# Editing a nanobody against a bacterial short chain dehydrogenase-like protein

The target is a short chain dehydrogenase-like proteobacteria domain-containing protein.

Target sequence: MAQAVLRVDSLPASAVEAANTFHTEYLPQAVDLLEGDADNLVIVMPAAFYDHADWRRALARDLARAHTPIRVNVIGSDDPDAVTAALAYCDKARGVTGHYLPLNSLGAGDPLASSG

Starting nanobody, numbered sequentially along its chain: EVQLLESGGGEVQPGGSLRLSCAASGFTLSDYSMSWYRQAPGKQREWVSTISTSGRAYYAESVKGRFTISRDNAKNTLYLQMSSLRAEDTAVYYCAKPKNPKTIVIGSGSSIDYWGQGTLVTVKP

Predicted complex (target, then binder):
């Protein structure tokens, strides 16, 4: 079984515009991956401020529910080493699905522990 | 030593066709999900297409229906058949190998282990 990784190059700074851009330009690619060979999908997005968290978390939950038993998670980070570690974590953590994992590259505090 | 060597680029009129090749050495190409990327002048490198180890193909929306990724395992070679070419397809095209054999990569190339040197495709205005 394989891990599928969708890497989003850039998104608008506004949360509303970023959500629209993802759903218009990238969601079809995510669905293609979910219909393929992978047992989990990770969507890697650029780091963003906290006003993006609601739409990113909803995206992860909605995709995970719609494509059970494939696990779906979203990572937010500009740090390649943090992304590499988080991808490995998501691949091994069989109970982790429907989460948004903002990695500590832009924010105050440590948002990695806040996933539900 | 892993090497990827692209060929087949050139100049073409709008609506024309080209076939790019990527000869792989130092690894078995069919063990990996393999990708094509491209970089237009002044832009970031962007994902074009990926073929998984099972042979399932994935395409960027901008090229879907016009480009076909394939491979020949006996020749250890990856291909990109391009048709209905447009001016915006002008770019250097790169063959790419991911670090992890089990990983299917779409989008930014930060998980890519090795890149070819690239082959230039120019679609005249």
């Amino acid at each position: 079984m394989a891990q599928a990784v969708l890497r989003v190059d850039s998104l608008p700074a506004s949360a509303v515009e970023a959500a629209n851009t993802f759903h218009t330009e990238y969601l079809p690619q995510a669905v293609d991956l979910l219909e393929g060979d992978a047992d989990n999908l990770v969507i890697v997005m650029p780091a963003a401020f906290y006003d993006h968290a609601d739409w990113r978390r909803a995206l992860a939950r909605d995709l995970a529910r719609a494509h059970t038993p494939i696990r779906v998670n979203v990572i937010g980070s500009d740090d390649p080493d943090a992304v590499t570690a988080a991808l490995a974590y998501c691949d091994k953590a069989r109970g982790v699905t429907g989460h948004y994992l903002p990695l500590n590259s832009l924010g105050a505090g440590d948002p990695l522990a806040s996933s539900g | 030593e892993v090497q990827l060597l692209e060929s087949g680029g050139g100049e073409v009129q709008p609506g024309g066709s080209l076939r790019l090749s990527c000869a792989a050495s130092g690894f078995t190409l069919s063990d990996y999900s393999m990708s094509w990327y491209r970089q237009a002048p002044g832009k970031q490198r962007e994902w074009v297409s990926t073929i998984s180890t099972s042979g399932r193909a994935y395409y960027a929306e901008s090229v879907k229906g016009r480009f076909t990724i394939s491979r020949d395992n006996a020749k250890n070679t990856l291909y990109l058949q391009m048709s209905s070419l447009r001016a915006e397809d002008t770019a250097v095209y790169y063959c790419a190998k991911p670090k992890n054999p089990k990983t299917i990569v779409i989008g930014s190339g930060s998980s890519i282990d090795y890149w070819g040197q690239g082959t230039l495709v120019t679609v005249k205005p």

Every structure and outcome here is computed, and none has been confirmed by experiment.

## The CDR3 strand and the CDR2 patch

Round 1. The binder's Val105 lightly touches target Val5 and Arg7, and its Gly107 grazes that same arginine. If Val105→Ala + Gly107→Arg goes into CDR3, is the complex more or less stable?

Prediction: Far less stable, so the starting design remains the parent sequence. The variant has no reliable placement on the target. Alanine may favor an extended strand less than valine does, and the added arginine may repel target Arg7, but the two effects cannot be separated.

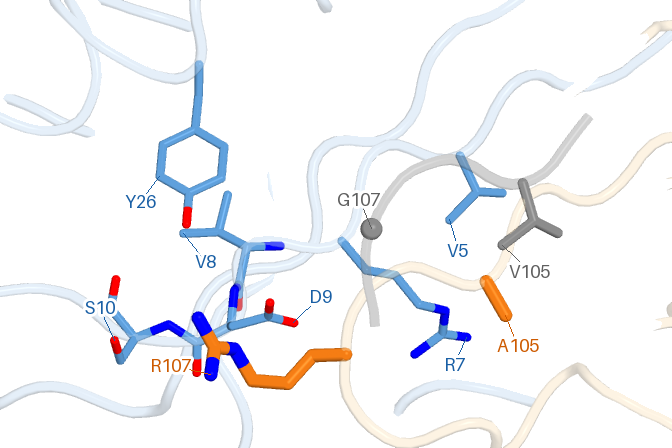
Val105→Ala + Gly107→Arg laid onto the parent's pose, with old side chains gray, new ones orange and target residues, including Val5, Arg7 and Asp9, blue. Dashes in these pictures mark polar contacts in a single prediction; the description keeps to bonds found in a majority of the models.

Round 2. Ser54 in CDR2 hydrogen-bonds to target Asp37, while Thr103 in CDR3 brushes target Gln3 and Val5. How does Ser54→Lys + Thr103→Val compare with the parent sequence in affinity?

Prediction: It matches the parent closely and is not kept. Lys54 rests against target Asp37 without the hydrogen bond, Val103 packs against target Val5, and binder Ser108 gains a hydrogen bond to target Asp9. The gains and the loss may cancel.

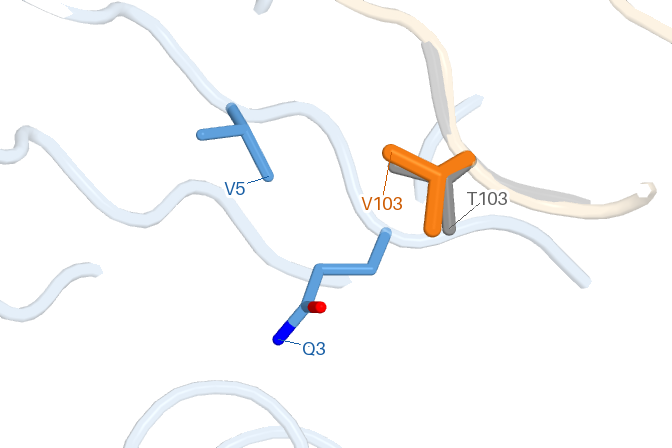
Thr103→Val beside target Gln3 and Val5.

Round 3. In CDR2, Arg56 hydrogen-bonds to the backbone of target Glu35 and lies against Glu35 and Gly36. Binder Tyr58 covers the target's helix residues Asp32 and Leu33. Does Arg56→Thr + Tyr58→Asn improve complementarity?

Prediction: No, modelled binding worsens greatly, and the parent stays. No dependable bound structure emerges. Both replacements are small and polar, and probably cannot cover the surface that arginine and tyrosine reach.

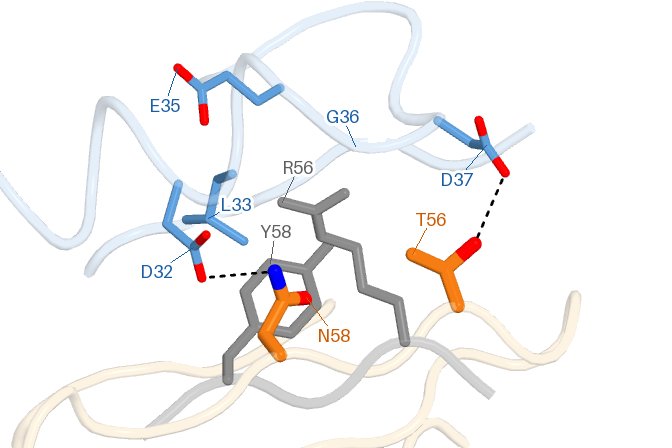
Arg56→Thr + Tyr58→Asn with target Asp32, Leu33, Glu35 and Gly36.

Round 4. Binder Ile106 makes backbone hydrogen bonds with target Val5 and Arg7, as neighboring strands do in a sheet, and packs against target Leu6 and Leu33. What is the verdict on Ile106→Asn?

Prediction: Unfavorable; expected binding goes down, and the edit is dropped. The complex is too uncertain for contacts to be read. A polar amide is probably a poor partner for two leucines, whose side chains offer it no hydrogen bonds.

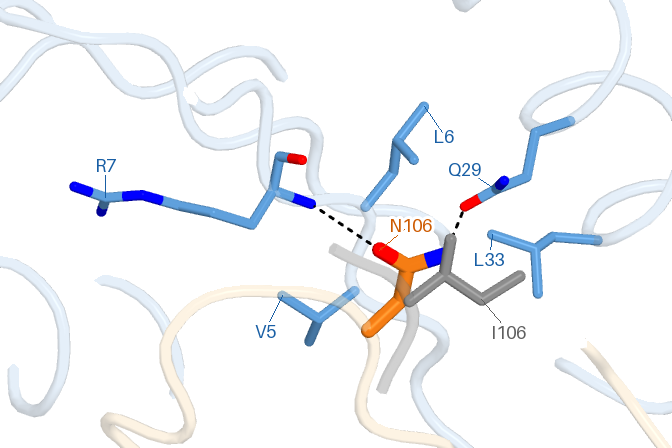
Ile106→Asn near target Val5, Leu6, Arg7 and Leu33.

## Charged and nonpolar contacts along the target's strand and helix

Round 5. Binder Ser108 lies against target Arg7, and binder Ser111 hydrogen-bonds to it. With Ser108→Arg + Ser111→Asp, is the complex more or less stable?

Prediction: More stable, and this variant becomes the parent sequence. Arg108 meets target Asp9 in a salt bridge, and Asp111 forms another with target Arg7. Each new charge faces its opposite, which plausibly helps, although this round alone cannot show whether both contribute.

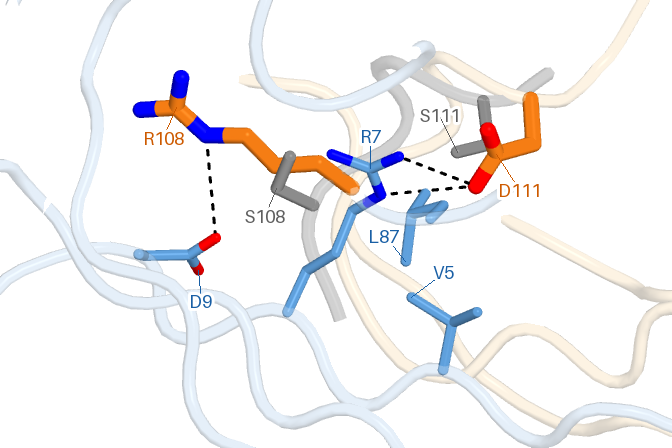
Ser108→Arg + Ser111→Asp with target Val5, Arg7, Asp9 and Leu87.

Round 6. The backbone of binder Ile104 hydrogen-bonds to those of target Gln3 and Val5. How does the affinity of Ile104→Val compare with the parent's?

Prediction: It falls short and is set aside. Val104 keeps both backbone bonds and packs against target Ala4 and Leu33, so the contacts do not explain the loss. Being one carbon smaller, valine may fill the space less well.

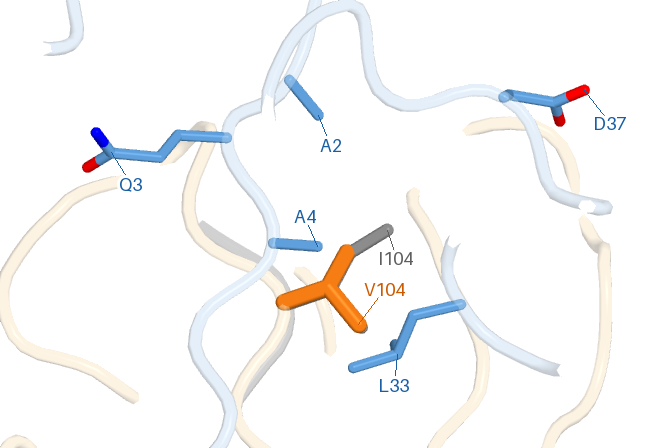
Ile104→Val near target Gln3, Ala4 and Leu33.

Round 7. Binder Tyr58 sits against target Asp32 and Leu33. Does Tyr58→Phe, which removes only the hydroxyl, improve the fit?

Prediction: No, computed binding worsens, and tyrosine stays. The variant cannot be positioned with confidence. The ring alone seems insufficient, and the hydroxyl may suit the polar surroundings of target Asp32, although no hydrogen bond from it is evident in the parent.

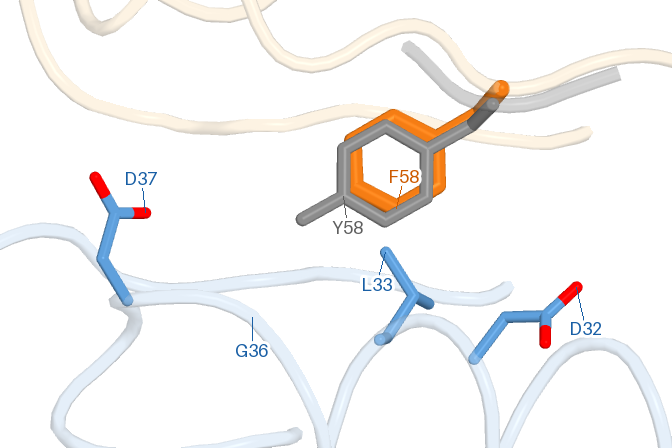
Tyr58→Phe beside target Asp32 and Leu33.

Round 8. Binder Ile104 pairs through its backbone with target Gln3 and Val5. What verdict does Ile104→Leu earn?

Prediction: Unfavorable; modelled binding drops, and the parent is unchanged. Like valine, leucine preserves the pairing and touches target Ala4 and Leu33, leaving no obvious defect. Since leucine is the same size as isoleucine, the two results together suggest that exact shape matters here.

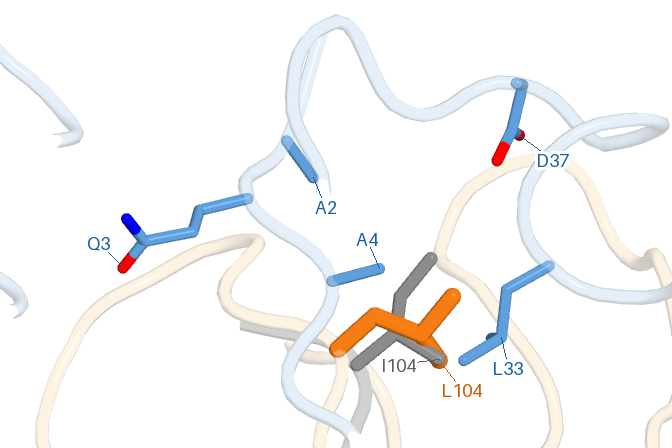
Ile104→Leu near target Gln3, Ala4 and Leu33.

Round 9. Binder Tyr58 contacts target Asp32 and Leu33, while Lys102 in CDR3 shares a backbone hydrogen bond with target Gln3. Does Tyr58→Phe + Lys102→Ile make the complex more or less stable?

Prediction: Far less stable, and neither edit is kept. There is no trustworthy pose to inspect. The loss exceeds that from Tyr58→Phe alone in the same parent, suggesting that Lys102→Ile adds harm, perhaps because a branched, nonpolar side chain suits this position poorly.

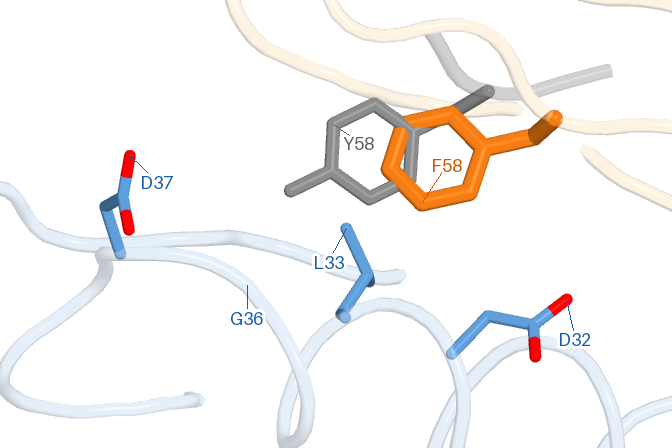
Tyr58→Phe with target Asp32, Leu33, Gly36 and Asp37.

Round 10. Binder Arg108 presses against target Asp9 and forms a salt bridge with it. How does Arg108→Ser, which restores the starting residue, compare with the parent in affinity?

Prediction: It outperforms the parent and replaces it. Ser108 only skims target Arg7 and Asp9, so the contacts do not account for the gain. Immobilizing and desolvating arginine may cost more than its bridge returns. The design now differs from the start only by Ser111→Asp, which isolates that edit as helpful.

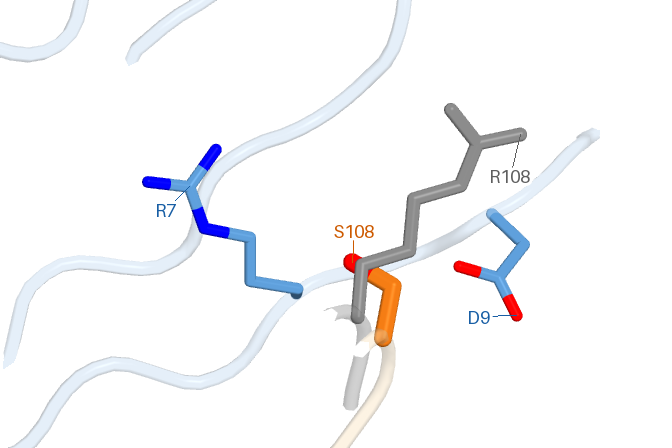
Arg108→Ser beside target Arg7 and Asp9.

## The end of the target's helix and the surroundings of its Arg7

Round 11. Binder Arg56 bonds to the backbone of target Glu35 and touches Gly36, while binder Tyr58 rests on target Asp32 and Leu33. Does Arg56→Lys + Tyr58→Asn improve complementarity?

Prediction: No, expected binding worsens, and the pair is discarded. Lys56 scarcely reaches target Asp37, and Asn58 only grazes target Asp32 and Leu33. Binder Ser108 gains a hydrogen bond involving the backbone with target Asp9, but binder Lys102 and Ile106 lose their packing against target Ala2 and Gln29, respectively. Keeping a positive charge at 56 appears insufficient to hold this patch together.

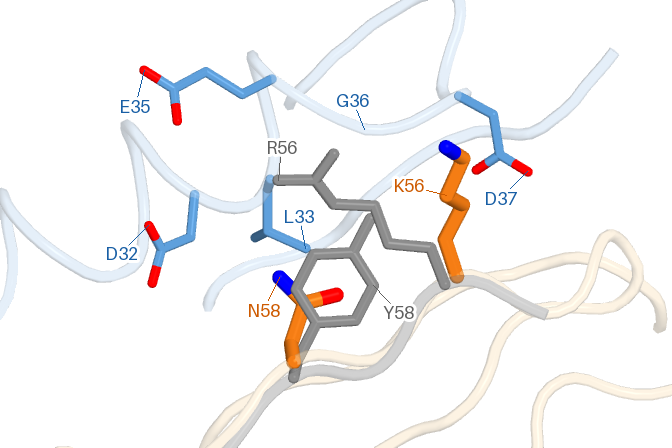
Arg56→Lys + Tyr58→Asn with target Asp32, Leu33, Glu35 and Asp37.

Round 12. Binder Ser110 hydrogen-bonds to target Arg7. What is the verdict on Ser110→Glu?

Prediction: Favorable; computed binding goes up, and the edit joins the parent sequence. Glu110 lies along target Arg7 and forms a salt bridge with it. Arginine can engage more than one carboxylate, so a second acid beside binder Asp111 probably complements it better than serine does.

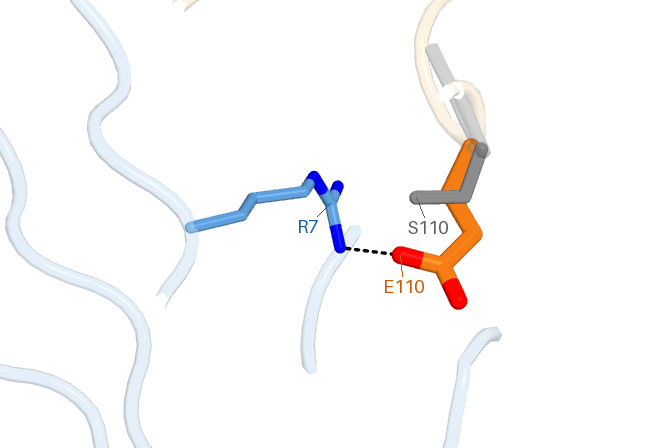
Ser110→Glu beside target Arg7.

## The CDR3 strand and its flanking residues

Round 13. Binder Ile104 packs against target Ala4, and binder Ile106 against target Leu6, Gln29 and Leu33. Both pair with the target's backbone. With Ile104→Val + Ile106→Val, is the complex more or less stable?

Prediction: Less stable, so both isoleucines stay. The valines keep the same partners, but binder Ser52 loses its hydrogen bond to target Asp37. Shorter side chains may pack more loosely. Ile104→Val is already unfavorable alone, so the share due to position 106 is unclear.

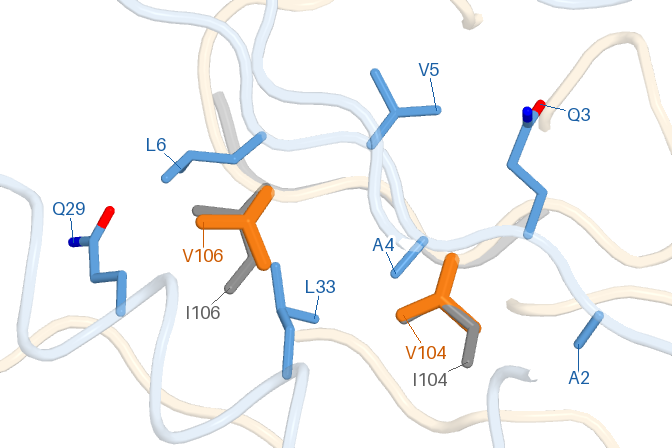
Ile104→Val + Ile106→Val with target Ala4, Leu6, Gln29 and Leu33.

Round 14. Binder Lys99 has no consistent contact with the target, and binder Val105 just brushes target Val5. How does Lys99→Arg + Val105→Ile compare with the parent in affinity?

Prediction: It outperforms the parent, and both edits are carried forward. Arg99 still lacks a steady target partner, and Ile105 touches target Val5 only lightly, leaving the gain unexplained by contacts. The pair may stabilize the bound shape of CDR3, but neither edit can be credited alone.

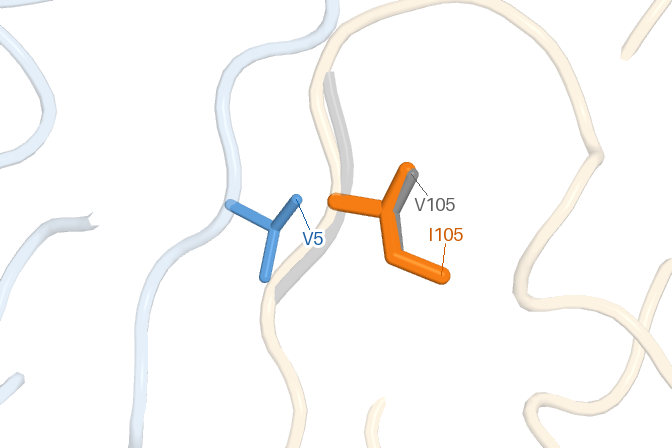
Val105→Ile beside target Val5.

Round 15. Binder Ile106 nestles among target Leu6, Gln29 and Leu33. In this parent, binder Glu110 rests on target Arg7 without a clear salt bridge. Does Ile106→Val + Glu110→Asp improve the fit?

Prediction: No, modelled binding worsens, and the parent stands. Val106 keeps the same partners, Asp110 forms a salt bridge with target Arg7, and binder Trp47 and Tyr59 gain contacts with target Gln29. None of this explains the decline, though shortening both side chains may make the fit less snug.

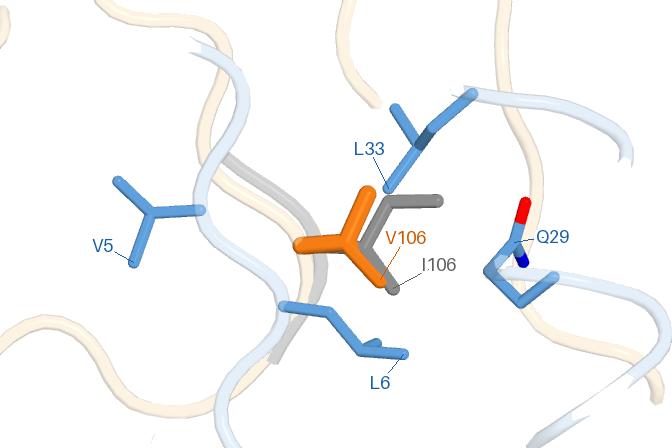
Ile106→Val near target Val5, Leu6, Gln29 and Leu33.

Round 16. Binder Ile106 contacts target Leu6, Gln29 and Leu33, and binder Asp111 forms its salt bridge with target Arg7. What verdict does Ile106→Val + Asp111→Ser receive?

Prediction: Strongly unfavorable; expected binding falls sharply, and neither edit is kept. Val106 retains its backbone bonds and both leucine contacts but loses target Gln29. Ser111 gives up the bridge and merely grazes target Leu87. Binder Glu110 picks up target Pro80, while binder Thr103 loses its packing against target Val5. The missing bridge is a likely contributor, given the benefit of Asp111 isolated in round 10.

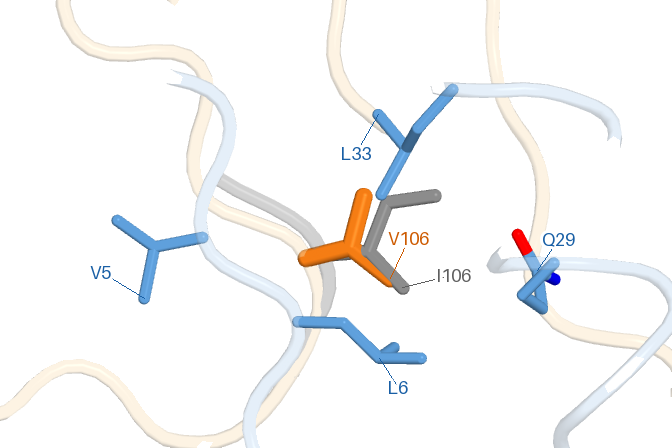
Ile106→Val with target Leu6, Gln29 and Leu33.

Round 17. Binder Ile105 makes only glancing contact with target Val5. If Ile105→Met goes in, is the complex more or less stable?

Prediction: Far less stable, and isoleucine stays. Met105 brushes target Val5 and Arg7, while neighboring binder Ile104 loses its packing against target Ala4. Valine and isoleucine branch at the beta carbon and favor extended strands, so they may keep this segment aligned. That would also fit the alanine-containing variant of round 1.

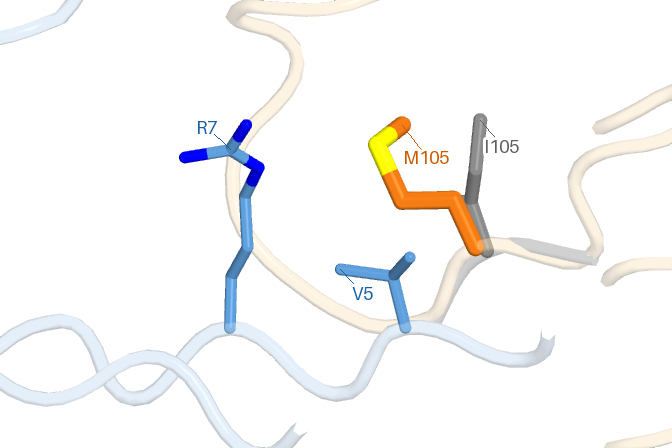
Ile105→Met beside target Val5 and Arg7.

## The whole interface

The best design overall is the variant from round 14. It carries Lys99→Arg + Val105→Ile + Ser110→Glu + Ser111→Asp and is predicted to bind far better than the start, with a confidently modelled interface.

Final sequence: EVQLLESGGGEVQPGGSLRLSCAASGFTLSDYSMSWYRQAPGKQREWVSTISTSGRAYYAESVKGRFTISRDNAKNTLYLQMSSLRAEDTAVYYCAKPRNPKTIIIGSGEDIDYWGQGTLVTVKP

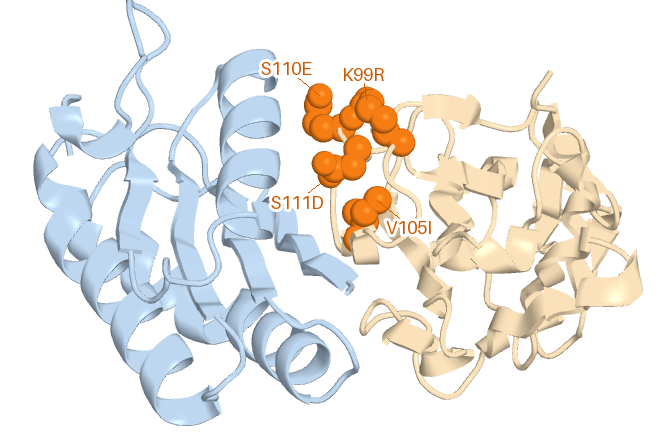
The final complex, with the target pale blue, the binder pale orange and side chains that differ from the start shown as orange spheres.

The predictions favor a CDR3 strand that pairs with the target's backbone at Gln3, Val5 and Arg7. Binder positions 104 and 106 make those bonds and fare best as isoleucine, the first against target Ala2 and Ala4, the second against target Leu6, Gln29 and Leu33. Between them, position 105 appears to need a beta-branched residue despite its slight contact. Isoleucine there, together with Arg99, is the best combination tried.

Around target Arg7, the predictions favor acidic side chains, with binder Glu110 and Asp111 each helping as a single edit. In CDR2 they favor keeping the long, basic Arg56 and the hydroxyl-bearing ring of Tyr58 against target Asp32 through Gly36. Binder Ser52 and Ser54 supply hydrogen bonds to target Asp37, although position 54 seems tolerant of change.

The binder edits to avoid, on these predictions, are valine or leucine at 104, methionine at 105, asparagine at 106, phenylalanine at 58 and arginine in place of Ser108. Valine at 106, isoleucine at 102, arginine at 107 and replacements for Arg56 also look unpromising, though each is tested only alongside another edit. An added contact, even a salt bridge, does not by itself mean better predicted binding to this target.